# Editing a minibinder against a J domain

The most distinctive residue at this site is the proline of the His-Pro-Asp motif, the signature of J domains. The target was a J domain-containing protein from Percomorphaceae, and the binder was a 68-residue helical minibinder. Every structure and every effect on binding below was computed, not measured.

Target sequence: MCEAEGKDLYAVLGASSSDSAQQLRHRYQQLVLQYHPDRVRGQGSSESAVKKFLELDAAWRILRDESSRRQYDMQLRERQLKQDWPVDSTVCLEDMSWDEGENVFTFSCRCGGAFIEKQRGVVVCCDTCSLSLYLVKKGI

Starting binder: QSREERRERYRRRYREARKEYNELKKLLEKLDEDGDDDEEYDKLMDKFVKIQLYMLKLFLEEERRLRQ

Structure prediction before any mutation:
Amino acid sequence: MCEAEGKDLYAVLGASSSDSAQQLRHRYQQLVLQYHPDRVRGQGSSESAVKKFLELDAAWRILRDESSRRQYDMQLRERQLKQDWPVDSTVCLEDMSWDEGENVFTFSCRCGGAFIEKQRGVVVCCDTCSLSLYLVKKGI
Amino acid sequence: QSREERRERYRRRYREARKEYNELKKLLEKLDEDGDDDEEYDKLMDKFVKIQLYMLKLFLEEERRLRQ
């Protein structure tokens, strides 16, 4: 299941991370031209429409600048690589045990060691062998 | 001063902003048809976004006052 941890700025523009700067600009401009503030006044969904327009503008301000876009792309790539990490099994965080003494979540490995998670990411390796787990949160 | 005076100022400002919105939209559509200067297009687009944000600001301020 996909985590809803962050907003995909390219999806806000209806675009792709492979699009050129000119293509992104065109997408943004088309969406801005389609937006009409009077729809907010008369339709009863004003907060949603305002939120979408503000998100559109915020996404463009990041993606229009080459430096900000490069930084965002690096963050997006890191997130995708973590999701593609090969793992041996999947565990829900709710199924892990809380170790109050060390302030960590633990889960027993079949080798006799343990998987220990300290809020570093979604892939956790056993402290003794080479096995790994993918962690999921309930409702994500 | 009065509640009615504030509401009329809001309506006037919104109408004026809507006129500018419509004028800017027509100019942008004309420049897109001509395939002309990207720099001029970008400047008008920035103004167009600003007038949209201004209209939203006016609406949200009026909505907030009416709820109080």

At the start, the binder's first helix lay against target His36, Pro37, Asp38 and Arg41. Its second helix covered target Val32, Pro37 and Phe53 and reached Arg25. Each candidate was made from the best design so far, called the parent.

## 1. V49A

The V49A variant's affinity was estimated to be higher than the parent's. Binder position 49, on the second helix, touched target Val32 as either valine or alanine. Binder Asp46 gained a salt bridge to target Arg25, and binder Gln52 a hydrogen bond to the target's Val32 backbone, so the smaller side chain may have let the helix settle closer. The edit was kept.

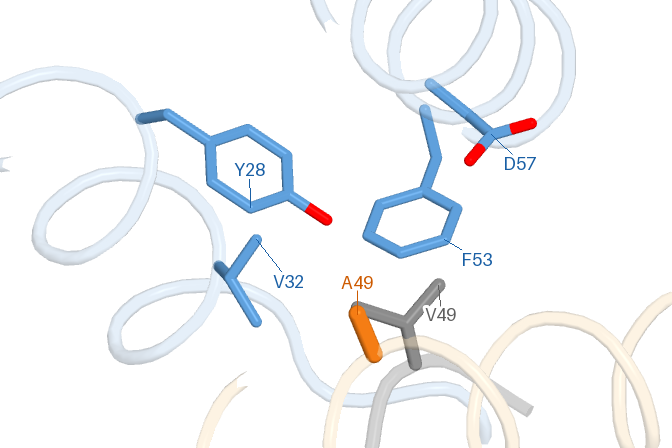
V49A with target Tyr28, Val32, Phe53 and Asp57, showing the old side chain in gray, the new one in orange and target residues in blue. In every panel, a dashed line is a polar contact in that particular model; the discussion ignores those that don't recur across predictions.

## 2. L53F

L53F probably impaired binding, according to the prediction. Binder Leu53, on the second helix, rested against target Phe53 and Asp57. Phenylalanine kept both and added target Leu54, but a rigid ring may have fitted this surface less comfortably despite touching more of it. Leucine stayed.

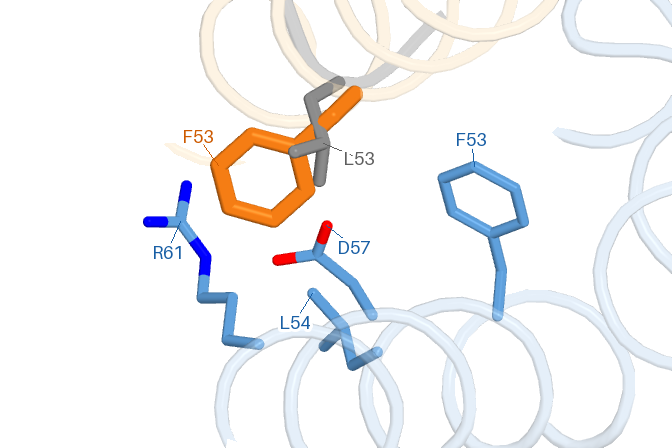
L53F beside target Phe53, Leu54, Asp57 and Arg61.

## 3. L53Y

I'd call L53Y a predicted loser for binding. Tyrosine touched target Phe53 and Leu54 but gave up leucine's contact with Asp57. Binder Glu63 gained a hydrogen bond to target Ser46, while binder Asp46 lost its bridge to target Arg25. Aromatic bulk again seemed the likely problem, and the parent stood.

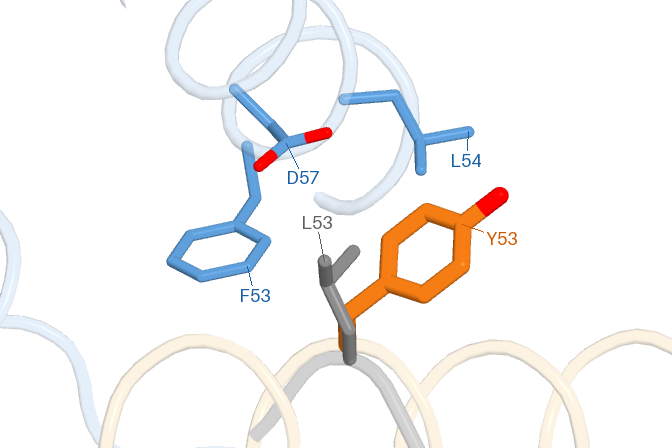
L53Y beside target Phe53, Leu54 and Asp57.

## 4. Q52H

With Q52H in place, the binder was predicted to bind better. Binder Gln52, mid-way along the second helix, had hydrogen-bonded to the backbone of target Val32 and Tyr35. Histidine kept the Tyr35 bond and the contacts with target Pro37 and Phe53, and also leaned on Tyr35. A flat ring with polar nitrogens may suit a spot that needs both packing and a backbone partner. The parent became V49A/Q52H.

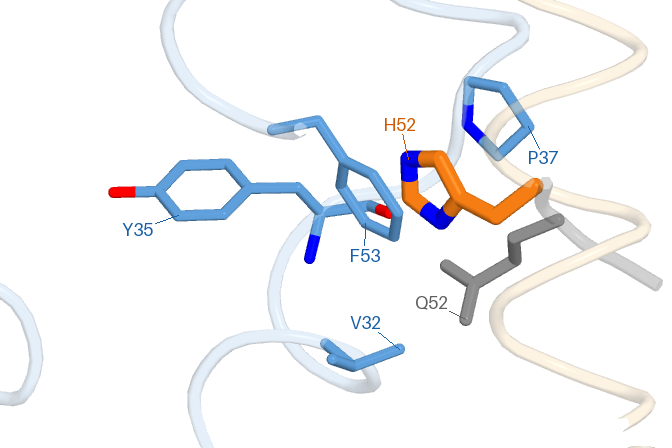
Q52H among target Val32, Tyr35, Pro37 and Phe53.

## 5. Y14R/Y21V/F59L

For Y14R/Y21V/F59L, predicted affinity fell far below the parent's. On the first helix, binder Tyr14 had hydrogen-bonded to target Asp38 and lain against Arg41; arginine instead put a like charge near Arg41. Binder Val21 only grazed target His36, where tyrosine had covered His36 and Pro37. On the second helix, binder Leu59 traded target Pro37 for Ser46. Repulsion and an uncovered proline could both have contributed, and the set was dropped.

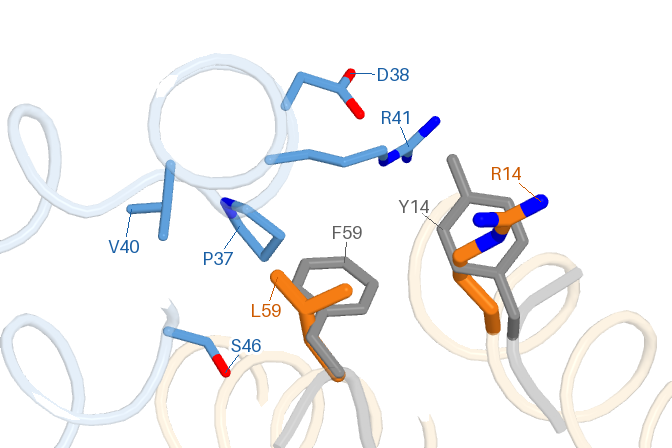
F59L and Y14R with target Pro37, Asp38, Arg41 and Ser46.

## 6. R18A/Y21H/Y41F

The R18A/Y21H/Y41F variant's affinity was estimated to be much lower than the parent's. Alanine removed the salt bridge from binder Arg18 to target Asp38, and binder His21 scarcely reached target His36 and left Pro37. Binder position 41 moved from target Gln29 to Arg25. I suspect the first helix's loosened hold on the motif, though no edit was isolated. None was kept.

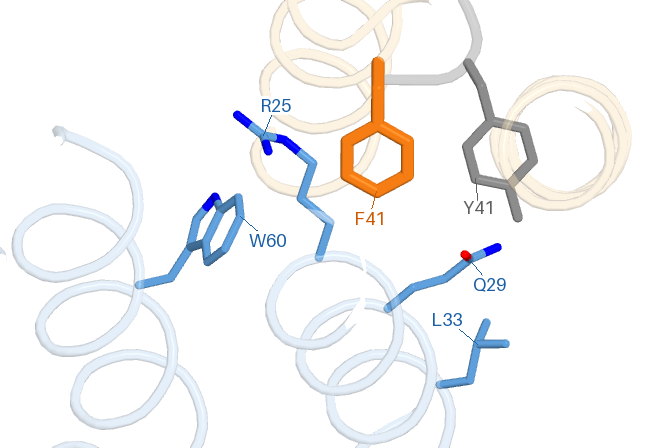
Y41F near target Arg25, Gln29, Leu33 and Trp60.

## 7. Y21H/D42E/E63Y

Y21H/D42E/E63Y was predicted to impair binding severely. In the parent, binder Tyr21 covered target His36 and Pro37, binder Asp42 paired with target Arg25, and binder Glu63 hydrogen-bonded to target Gly44 and Ser46. The candidate could not be placed reliably on the target, so there were no trustworthy new contacts to explain the result. It was discarded.

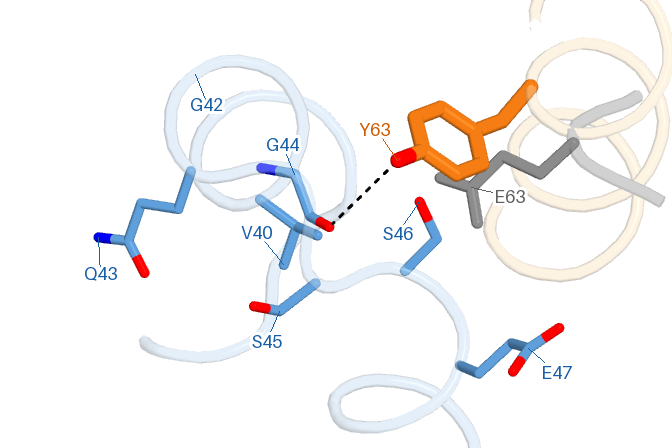
E63Y beside target Val40 and the stretch from Gly42 to Glu47.

## 8. Y14R/E63D/R64K

I'd call Y14R/E63D/R64K a heavy loser in predicted binding. Binder Arg14 formed a salt bridge with target Asp38 but lacked tyrosine's packing against Asp38 and Arg41. Late in the second helix, the shorter binder Asp63 kept a hydrogen bond to target Ser46, lost the backbone bonds to Gly44 and Ser46, and sat near the like-charged target Glu47. Binder position 64 only brushed Glu47 either way. The new charge pairing apparently could not repay the losses, and the parent stayed.

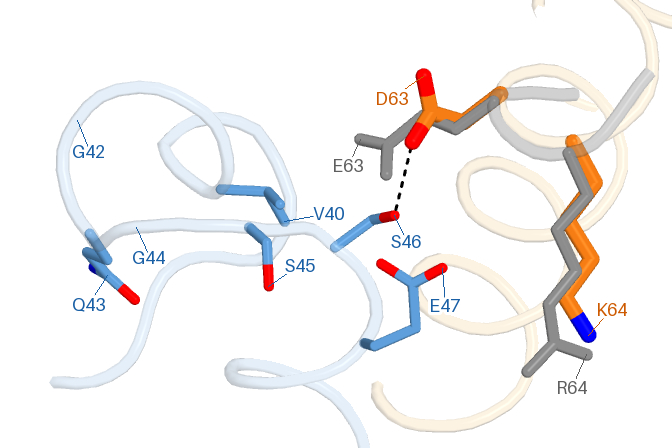
E63D and R64K with target Gly44, Ser45, Ser46 and Glu47.

## 9. D42N

With D42N, computed affinity decreased relative to the parent. Binder Asp42, early in the second helix, had formed a salt bridge with target Arg25. Neutral asparagine lay against target Arg64 in a shifted pose. Binder Asp32 picked up Arg25, but that evidently did not make up for the lost charge. Aspartate was retained.

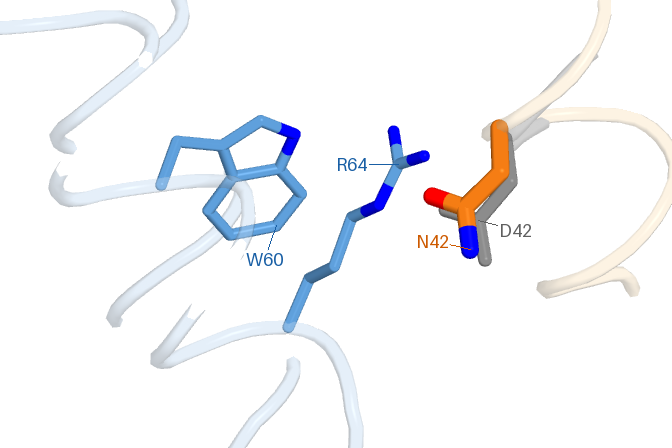
D42N with target Trp60 and Arg64, the old binder laid onto the new pose.

## 10. Y21V/F59V/R64H

With Y21V/F59V/R64H on the binder, modelled affinity dropped sharply. Binder Val21 had no lasting contact to replace tyrosine's with target His36 and Pro37. Binder Val59 touched target Arg41 and Ser46 but no longer Pro37, while binder His64 stayed marginal to target Glu47. Binder Leu56 also lost target Val40, Ala49 and Val50. Shrinking both aromatics may have undone the packing around the proline, and nothing was carried forward.

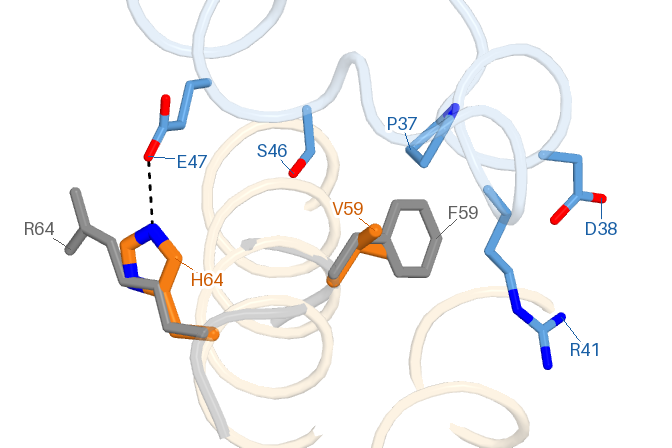
F59V and R64H with target Pro37, Arg41, Ser46 and Glu47.

## 11. M45N

The M45N variant's affinity was estimated to be lower than the parent's. Binder Met45, on the second helix, had lain against target Tyr28 and Gln29. Asparagine kept Tyr28 and hydrogen-bonded to it, but binder Tyr21 came off target Pro37 and binder Tyr41 off target Gln29. The shift may have cost more than the bond returned, and the parent kept its methionine.

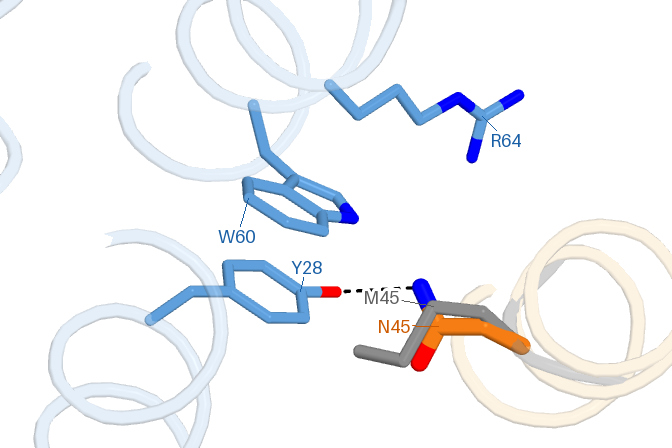
M45N with target Tyr28, Trp60 and Arg64, the old binder superimposed on the new pose.

## 12. M55R/L56I/F59L

M55R/L56I/F59L probably impaired binding badly, going by the prediction. All three original second-helix residues had touched target Pro37, and none of the replacements did. Binder Arg55 formed a salt bridge with target Asp38, binder Ile56 met target Tyr35, Val50 and Phe53, and binder Leu59 kept only target Arg41. Binder Tyr21 also lost the motif. A salt bridge seemed a poor substitute for burying the proline, and the set was rejected.

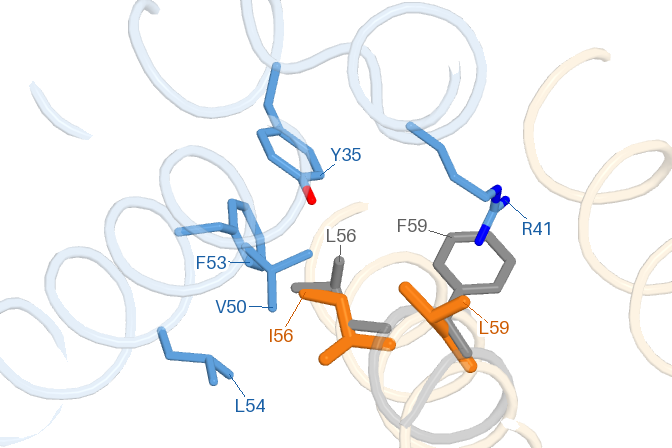
L56I and F59L with target Tyr35, Arg41, Val50 and Phe53, the old binder overlaid on the new pose.

## 13. R11E/M45N/F59I

I'd call R11E/M45N/F59I a predicted winner. On the first helix, binder Arg11 had no stable partner, whereas glutamate formed a salt bridge with target Arg41, which binder Tyr10 now also engaged. Binder Asn45 hydrogen-bonded to target Tyr28. Binder Ile59 kept target Pro37 and Arg41 and added Ser46, whereas leucine and valine in earlier sets had lost the proline.

Since M45N alone had been unfavorable, its companions presumably outweighed it or changed its setting, but neither can be credited individually. All three edits joined the parent.

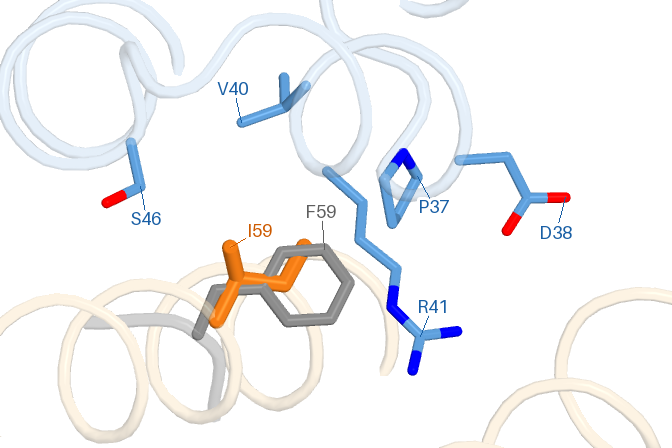
F59I among target Pro37, Asp38, Val40, Arg41 and Ser46.

## 14. Y14K/D42E/D46K

With Y14K/D42E/D46K in place, the binder was expected to bind far worse. Binder Lys14 lost tyrosine's hydrogen bonds and packing across target Pro37, Asp38 and Arg41. Binder Asp46 had by now paired with target Arg61 and Arg64, and reversing its charge removed those bridges. Binder Glu42 preserved the bridge to target Arg64, making the lysines the likelier culprits. The parent was unchanged.

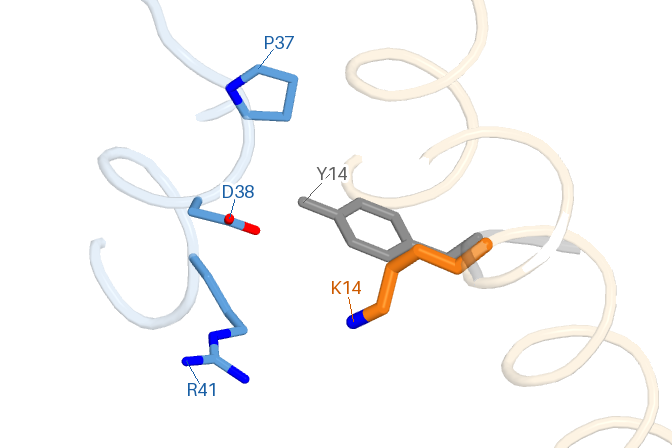
Y14K beside target Pro37, Asp38 and Arg41.

## 15. Y41E

For Y41E, predicted affinity decreased relative to the parent. Binder Tyr41, early in the second helix, had rested on target Arg25 and hydrogen-bonded to Gln29. Glutamate made a salt bridge with Arg25, but binder Asp32 and Asp38 lost theirs. The extra acid may simply have competed for an arginine that already had partners. Tyrosine stayed.

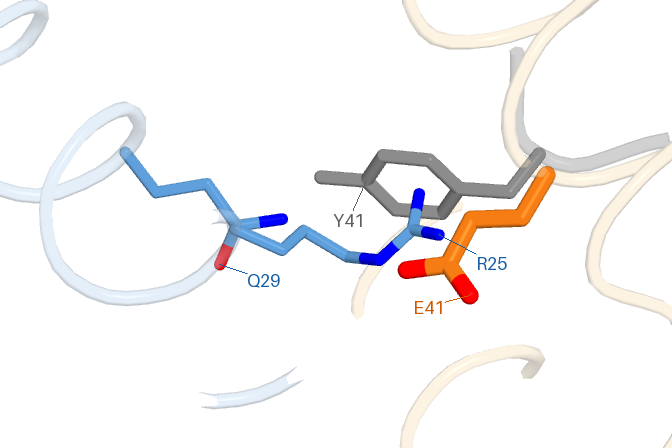
Y41E beside target Arg25 and Gln29.

## 16. E11D

The E11D variant's affinity was estimated to be close to the parent's. Either acid at binder position 11 formed the salt bridge with target Arg41, suggesting that side-chain length mattered little there. The parent kept glutamate.

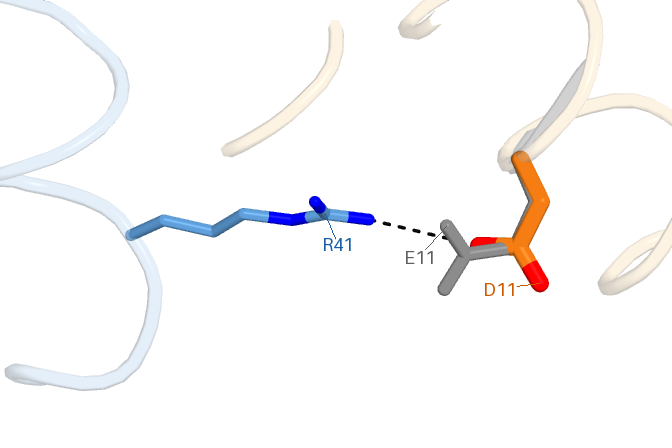
E11D beside target Arg41.

## 17. L53I

L53I probably made no difference to modelled binding. Like leucine, binder Ile53 sat against target Phe53 and Leu54. The position seemed to tolerate different branching at the same size, in contrast to the larger rings. Leucine was retained.

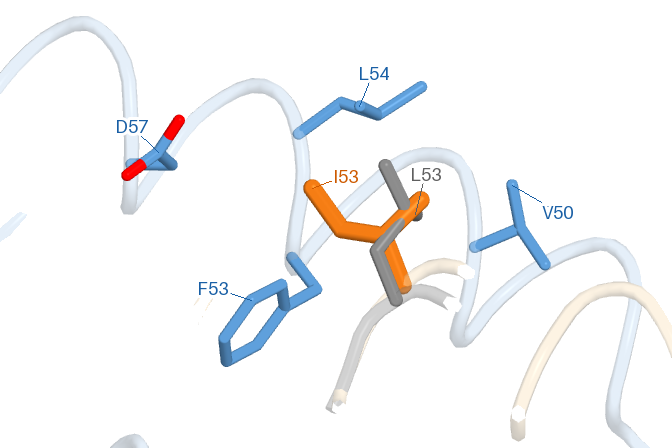
L53I with target Val50, Phe53, Leu54 and Asp57.

## 18. N45S/L53F/K57D

I'd call N45S/L53F/K57D a predicted loser. Binder Ser45 hydrogen-bonded to target Trp60 in place of asparagine's contacts with Tyr28. The phenylalanine at binder position 53 added target Asp57 to leucine's contacts, and binder position 57 lost its faint touch on target Val50. The result agreed with L53F alone, though the other edits may have contributed. The set was not kept.

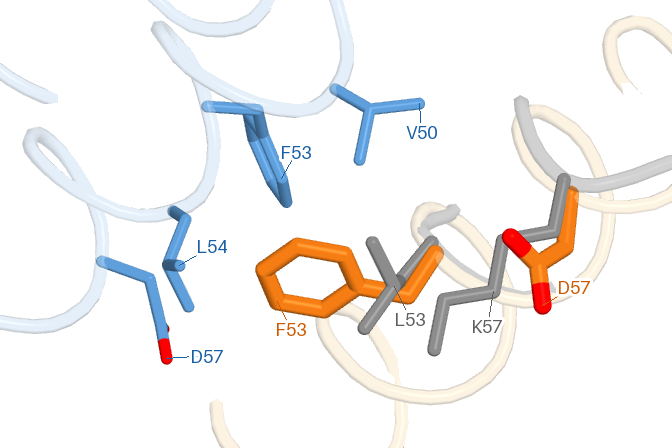
L53F and K57D with target Val50, Phe53, Leu54 and Asp57.

## 19. A49S

With A49S in place, the binder was predicted to bind about the same. Binder Ser49 kept alanine's contact with target Phe53 and added hydrogen bonds to target Tyr28 and Asp57. Those may only have repaid the cost of taking a hydroxyl out of water. Alanine stayed.

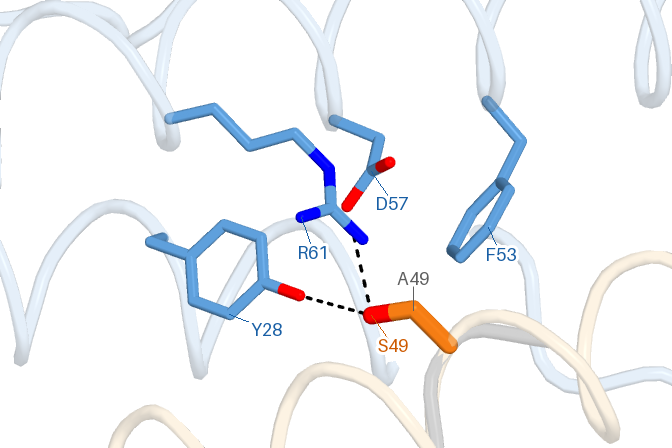
A49S among target Tyr28, Phe53, Asp57 and Arg61.

## The final design and what this target wants

The overall best was candidate 13, carrying R11E/M45N/V49A/Q52H/F59I. Its predicted binding was far better than the starting design's, and its interface was modelled with confidence.

Final binder: QSREERRERYERRYREARKEYNELKKLLEKLDEDGDDDEEYDKLNDKFAKIHLYMLKLILEEERRLRQ

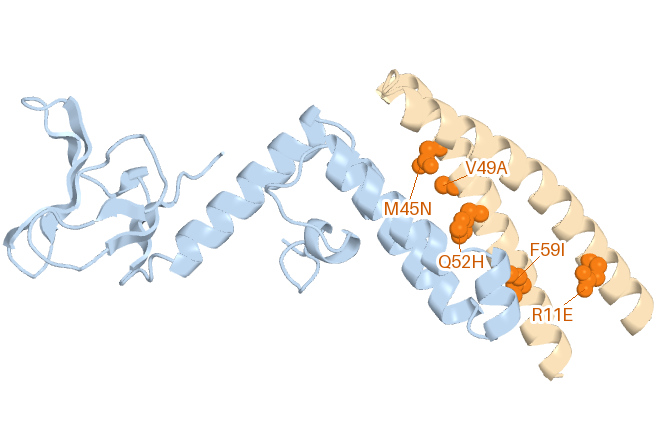
The whole final complex, with the target in pale blue, the binder in pale orange and side chains that differ from the start as orange spheres.

The predictions favor enclosing target Pro37 with binder Tyr14, Tyr21, His52, Met55, Leu56 and Ile59. That means aromatic rings on the first helix, a ring able to hydrogen-bond to backbone at position 52, and hydrophobic side chains beyond it. Every candidate that replaced Tyr14 or Tyr21 fared far worse, though always with other edits present.

Against target Phe53, they favor a small residue at binder position 49, alanine or serine, and leucine or isoleucine at binder position 53. Around this core they favor complementary charges: an acid at binder position 11 for target Arg41, binder Arg18 for target Asp38, binder Asp32 and Asp38 for target Arg25, and binder Asp42 and Asp46 for the target's Arg61 and Arg64 patch. Binder Asn45 was favored only in combination.

The predictions argue against aromatic rings at binder position 53, removing the negative charge at 42 or reversing it at 46, crowding another acid in at 41, and trading packing around the target's proline for a salt bridge.